# Mutating a nanobody against a bacterial hotdog fold thioesterase

The starting design was a 118-residue nanobody (VHH) that could not be placed with confidence anywhere on its target, a bacterial hotdog fold thioesterase.

Target sequence, possibly one domain of the protein: MIDPQIEAQLRADAYARALGANIEAIEPGYSRVSLVVTPDMLNFHGITHGGVVFSLADIAFAAAGNSHGQTAVALNVNISFTNATGAGAHLVAEAREVNLGRATGLYEIVVTEREGGQLIAQCLATVYRKREYFGRGV

Starting nanobody: EVQLVESGGGVVQPGGSLRLSCAASYFTIKYADMAWYRQAAGIERELIASIKIFDRISYVDSVKGRFTISRDNSENTMYLQMNSLRAEDTGLYYCARDLGVGKTDIYWGQGTLVTVSS

Every structure and effect on binding here comes from a computational prediction of the interface, not a measurement. Residues are numbered sequentially along each chain, without an antibody numbering scheme. Each step mutated the running best nanobody and was compared with it.

## The CDR3 and CDR1 loops

Step 1 was K103Q in CDR3, where Lys103 had no assignable partner because the nanobody's position was uncertain. The mutation was predicted to weaken binding and was dropped. The glutamine variant had no reliable placement either, so contacts could not explain the result.

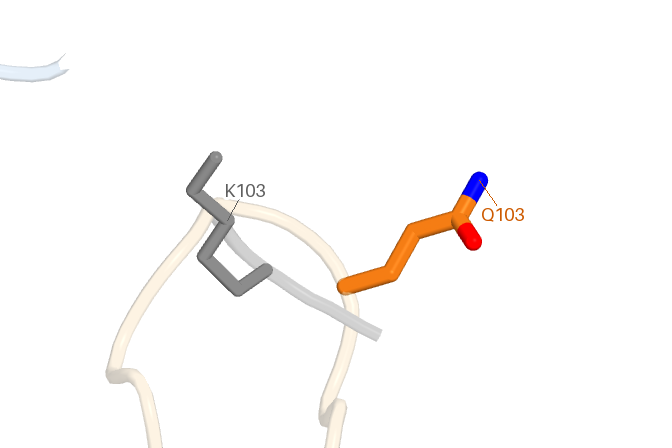
K103Q with the old binder laid onto the new pose, the old side chain in gray and the new in orange; target residues, blue in these close-ups, are too distant to appear here. In every panel, a dashed line is a polar contact in that particular model; the text counts only contacts that most of the models share.

Step 2, L99E, put a negative charge in place of CDR3's Leu99, which likewise had no defined contacts. The modelled interface deteriorated, and the starting design remained the running best. The binding position was still unresolved, leaving the cause unclear.

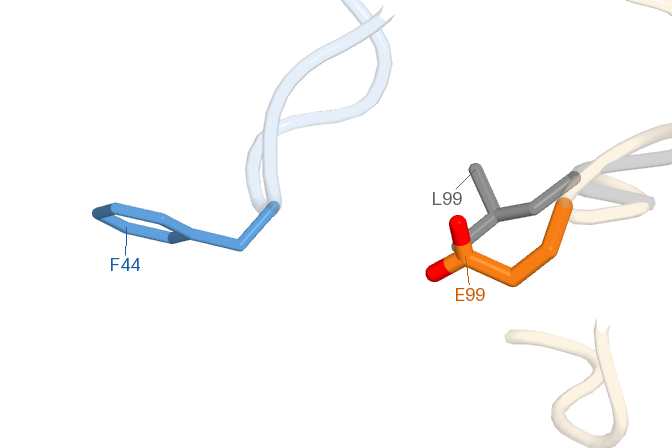
L99E with the old binder laid onto the new pose, showing target Phe44.

Step 3 made F27L in CDR1, exchanging a phenylalanine with no known partner for a smaller hydrophobic residue. This was predicted to be beneficial and was carried forward. The nanobody now took up a defined position across the target's strands and an adjoining loop, with Leu27 against target Gly116. Glycine leaves the backbone exposed, and leucine may have fitted that surface more easily than a rigid ring.

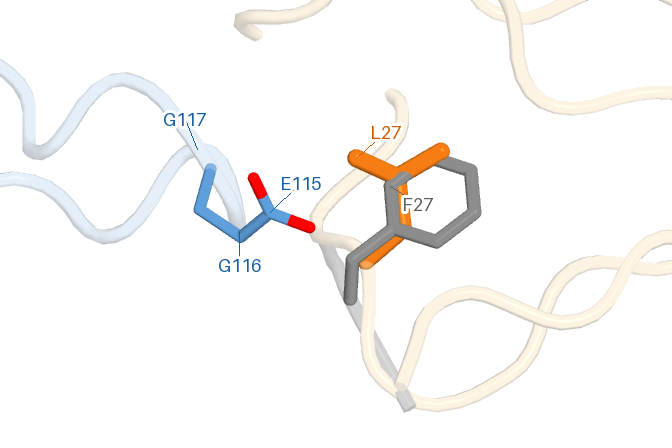
F27L beside target Glu115, Gly116 and Gly117.

## The target's strands and the adjoining loop

Step 4 combined F54I/R56V in CDR2. Phe54 had lain against target Tyr30, Glu94, Arg96, Glu108 and Val110, while Arg56 formed a salt bridge with target Glu27 and leaned on Tyr30. The pair was predicted to weaken binding greatly and was discarded. The variant could no longer be placed reliably. Short, branched side chains probably replaced neither the ring's broad surface nor the arginine's reach and charge, though the two effects could not be separated.

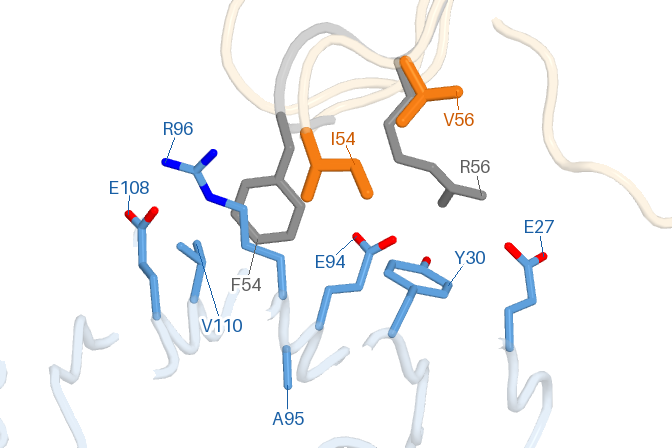
F54I/R56V laid onto the earlier pose, among target residues including Glu27, Tyr30, Glu94, Arg96 and Val110.

In step 5, L27T/Y107H changed Leu27, which rested on target Gly116, and CDR3's Tyr107, which touched and hydrogen-bonded to target Glu115. The modelled interface deteriorated sharply, so the F27L design stayed the running best. No dependable binding position remained. Disturbing both holds on the same target loop may have been too much, but neither mutation was tested alone.

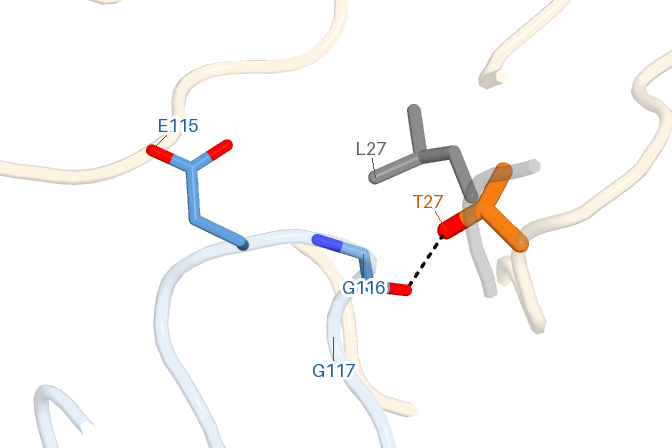
L27T near target Glu115, Gly116 and Gly117.

## CDR3 and the strand-facing side of CDR2

Step 6 introduced G102D at a CDR3 glycine that made no consistent contact with the target. The modelled interface improved, and the mutation joined F27L in the running best. Asp102 found no regular partner either, although the binder's Phe54 gained a contact with target Ala95. Any benefit was presumably indirect, perhaps from restricting a flexible loop.

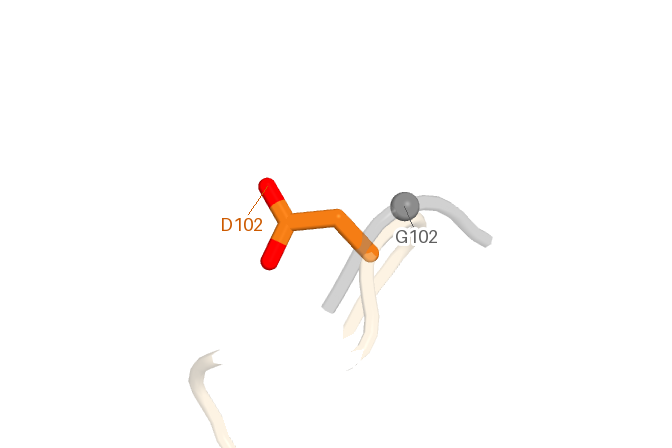
G102D, with no target residue near enough to draw.

Step 7 was I53T, at a CDR2 isoleucine that sat against target Glu94 and Val110. It was predicted to be neutral and was not kept. Thr53 stayed against Glu94 and added a hydrogen bond to it, but lost Val110. The binder's Arg56 gained a hydrogen bond to target Tyr30 while approaching the like-charged target Arg32. These gains and costs may have cancelled.

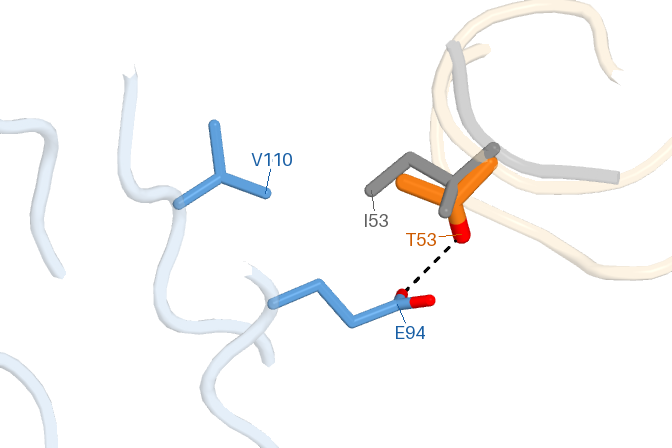
I53T beside target Glu94 and Val110.

Step 8, F54E, replaced the ring that covered target Tyr30, Glu94, Ala95, Arg96, Glu108 and Val110. This was predicted to be strongly deleterious, and Phe54 was retained. The variant had no trustworthy placement. Although this patch is rich in charged residues, their carbon stems, together with tyrosine and valine, can offer a ring a nonpolar surface. Glutamate probably gave up that packing while bringing negative charge close to Glu94 and Glu108.

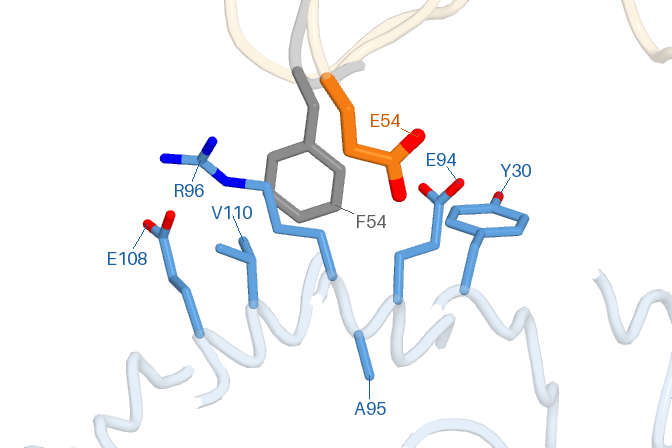
F54E laid onto the earlier pose, with target Tyr30, Glu94, Ala95, Arg96, Glu108 and Val110.

In step 9, D98F put an aromatic ring in place of a CDR3 aspartate that had no persistent target partner. The mutation was predicted to strengthen binding and entered the running best. Phe98 made no lasting contact either, so the interface offered no direct explanation. An effect on the loop's own shape was one possibility.

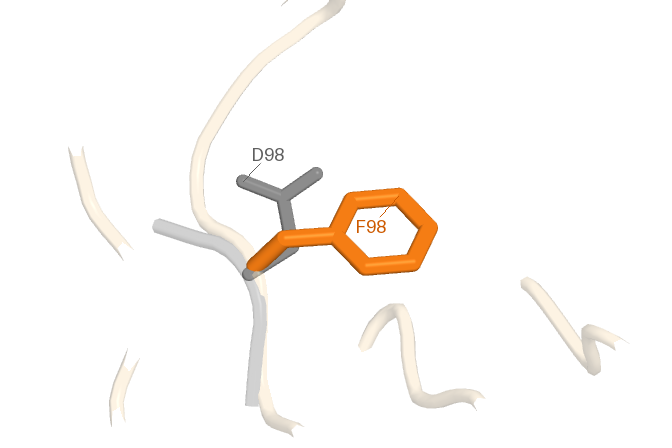
D98F, with no target residue within drawing distance.

Step 10 tried L99D next door, where Leu99 lay against target Arg114 and shared a backbone hydrogen bond with it. The modelled interface deteriorated, and leucine stayed. Asp99 still touched Arg114 and formed a salt bridge with it, but the backbone bond was gone. Elsewhere, the binder's Val101 gained contact with target Glu24, and its Tyr107 lost packing against target Glu115. An exposed salt bridge often yields little because both charges must shed water, and here it apparently did not repay the losses.

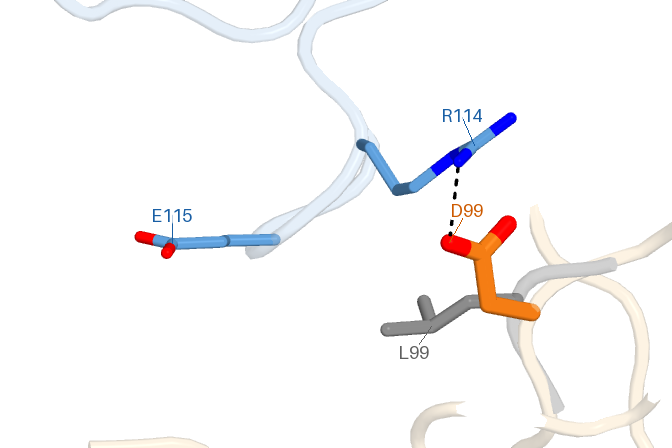
L99D beside target Arg114 and Glu115.

Step 11, F54K/Y107K, replaced both the phenylalanine on the target's Tyr30 patch and the tyrosine hydrogen-bonded to target Glu115. Binding was predicted to weaken severely, and neither mutation was kept. The nanobody's position became uncertain, even though both sites offered acidic partners for lysine. Given F54E, losing the Phe54 ring was a plausible cause, but Y107K may have contributed.

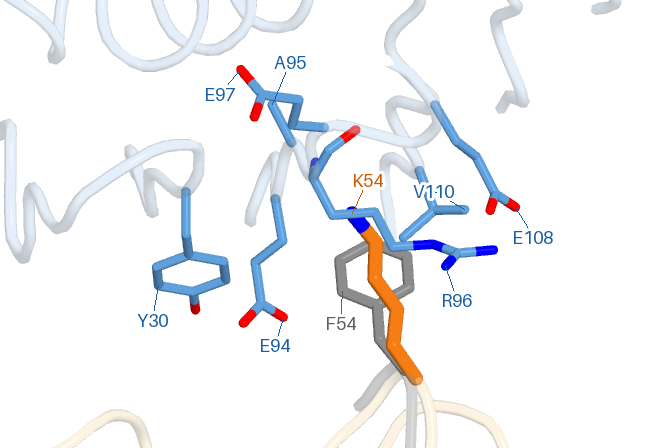
F54K laid onto the earlier pose, among target residues including Tyr30, Glu94, Arg96, Glu108 and Val110.

Step 12 applied I53T to the running best that now carried D98F, in which Ile53 touched only target Glu94. Here the mutation was predicted to be highly deleterious, and it was rejected. The variant had no settled binding position. The contacts did not explain the difference from step 7, a warning that a result in one background may not transfer to another.

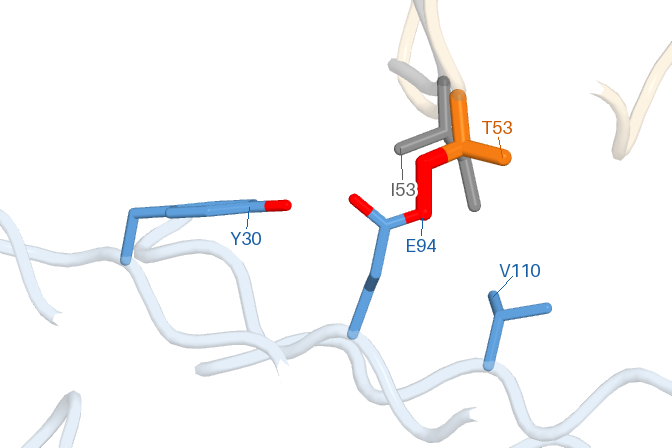
I53T with target Tyr30, Glu94 and Val110.

Step 13 paired G100D/Y107I in CDR3. Gly100 had only grazed target Arg32 and Arg114, while Tyr107 still touched and hydrogen-bonded to target Glu115. The modelled interface improved, and both mutations were carried forward. Asp100 remained at the fringe of the same arginines, and Ile107 made no regular target contact. A negative charge near those arginines may have helped at a distance, but neither mutation could be credited alone. The tyrosine's hydrogen bond was evidently dispensable in this combination.

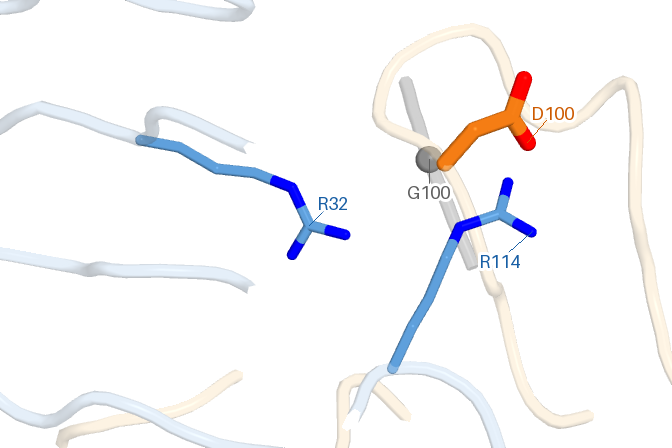
G100D near target Arg32 and Arg114.

## Across the strand face and its edges

Step 14 made I53T in this new background, where Ile53 contacted target Glu94 and Val110. The predicted effect was neutral, so isoleucine was retained. As in step 7, Thr53 traded Val110 for a hydrogen bond to Glu94. The binder's Asp33 gained a salt bridge with target Arg32, while its Arg56 hydrogen-bonded to target Tyr30 and switched its salt bridge from target Glu27 to Glu94. The polar network seemed to rearrange without net benefit.

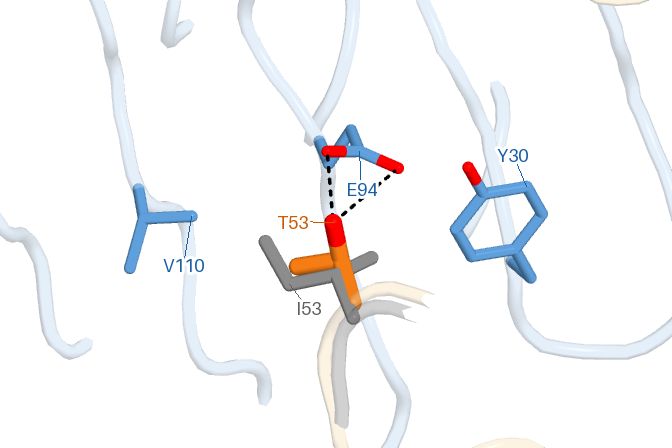
I53T shown alongside target Tyr30, Glu94 and Val110.

Step 15 was F54D, at the ring then resting on target Tyr30, Glu94, Ala95, Arg96 and Val110. The modelled interface deteriorated markedly, leaving the running best unchanged. No reliable placement survived. Like glutamate, aspartate probably failed to cover the patch and put a negative charge among acidic neighbours.

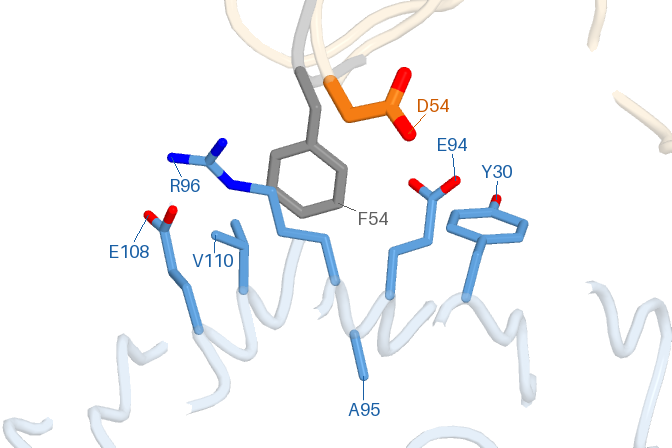
F54D laid onto the earlier pose, with target Tyr30, Glu94, Ala95, Arg96, Glu108 and Val110.

In step 16, V101A trimmed a CDR3 valine that leaned on target Glu24. Predicted binding was essentially unchanged, and the mutation was not adopted. Ala101 had a backbone hydrogen bond with Glu24 in place of the packing, which suggested that side-chain bulk mattered little there.

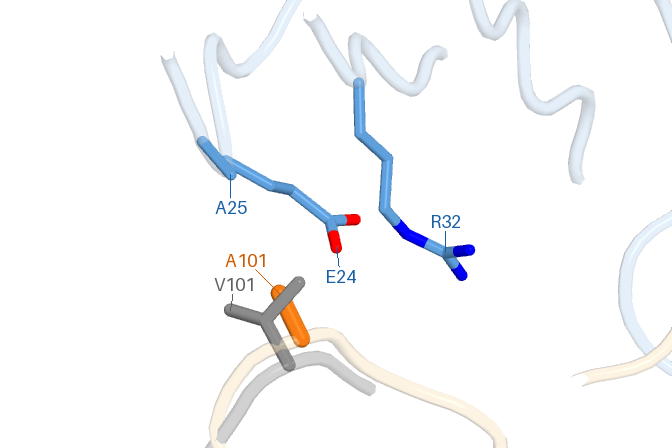
V101A near target Glu24, Ala25 and Arg32.

Step 17 combined Y31I/F54D. CDR1's Tyr31 had lain across target Val110, Thr112 and Leu119, next to the patch covered by the binder's Phe54. The combination was predicted to be strongly deleterious and was set aside. The nanobody again lacked a defined position. Since F54D alone had done the same, this revealed little about Tyr31.

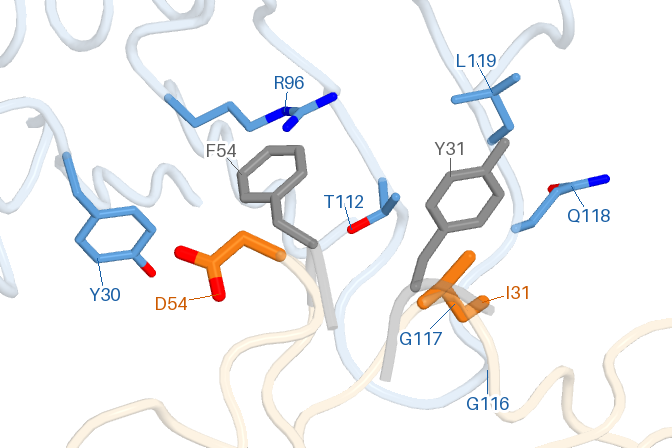
Y31I/F54D laid onto the earlier pose, among target residues including Tyr30, Arg96, Thr112 and Leu119.

Step 18, F54D/D105Q, changed Phe54 on the target's strands along with CDR3's Asp105, which formed a salt bridge with target Arg114. The pair was predicted to weaken binding greatly, and the running best stood. This variant could not be positioned with confidence. F54D was enough to account for that, so the value of the salt bridge remained unknown.

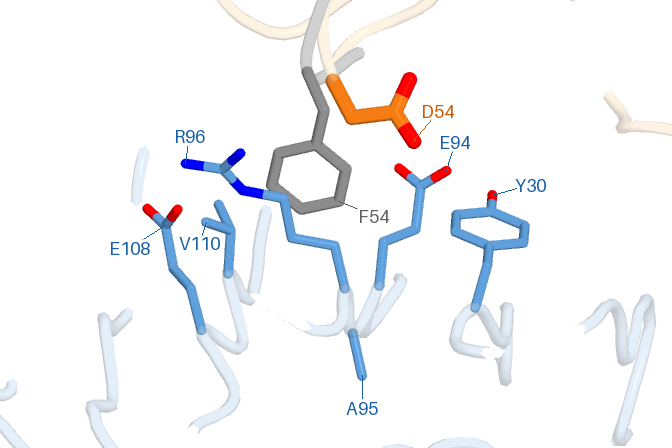
F54D from this pair laid onto the earlier pose, with target Tyr30, Glu94, Ala95, Arg96, Glu108 and Val110.

## The whole interface

The best design overall carried F27L/D98F/G100D/G102D/Y107I. Its modelled interface was far better than that of the start and was predicted with confidence.

Final nanobody: EVQLVESGGGVVQPGGSLRLSCAASYLTIKYADMAWYRQAAGIERELIASIKIFDRISYVDSVKGRFTISRDNSENTMYLQMNSLRAEDTGLYYCARFLDVDKTDIIWGQGTLVTVSS

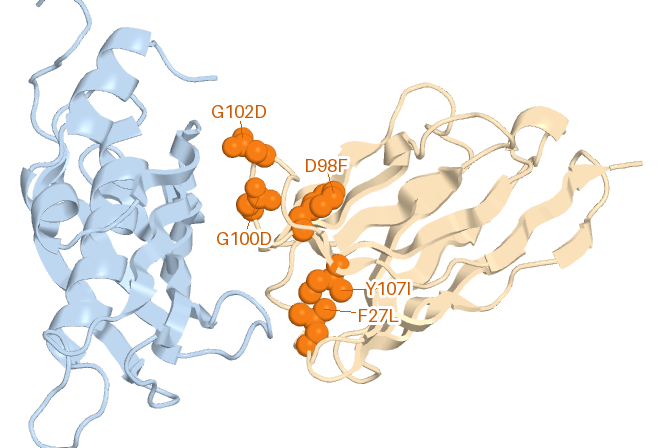
The final complex, with the target in pale blue, the binder in pale orange and the side chains that differ from the start as orange spheres.

On the target's strands, the predictions favored an aromatic ring at binder position 54, spread over target Tyr30, Glu94, Ala95, Arg96 and Val110. Every variant that replaced this phenylalanine fared far worse, though no other aromatic was tried. Beside it, isoleucine was the safer choice at 53, and the binder's Arg56 reached target Glu27. The binder's Tyr31 extended the packing toward target Leu119, but neither it nor Arg56 was tested alone.

Along the target loop from Arg114 to Gly116, the predictions favored leucine at binder positions 27 and 99. They were accompanied by hydrogen bonds from the binder's Thr28 and Arg97 to the target backbone, and by its Asp105 salt bridge. CDR3 also did better with Phe98, Asp102 and the Asp100/Ile107 pair, despite their having little or no direct contact.

The changes to avoid, by these predictions, were acidic residues at binder positions 54 and 99 and, more broadly, giving up hydrophobic packing for a possible charge pair. Although this target surface was highly charged, the favored designs covered much of it with nonpolar and aromatic side chains.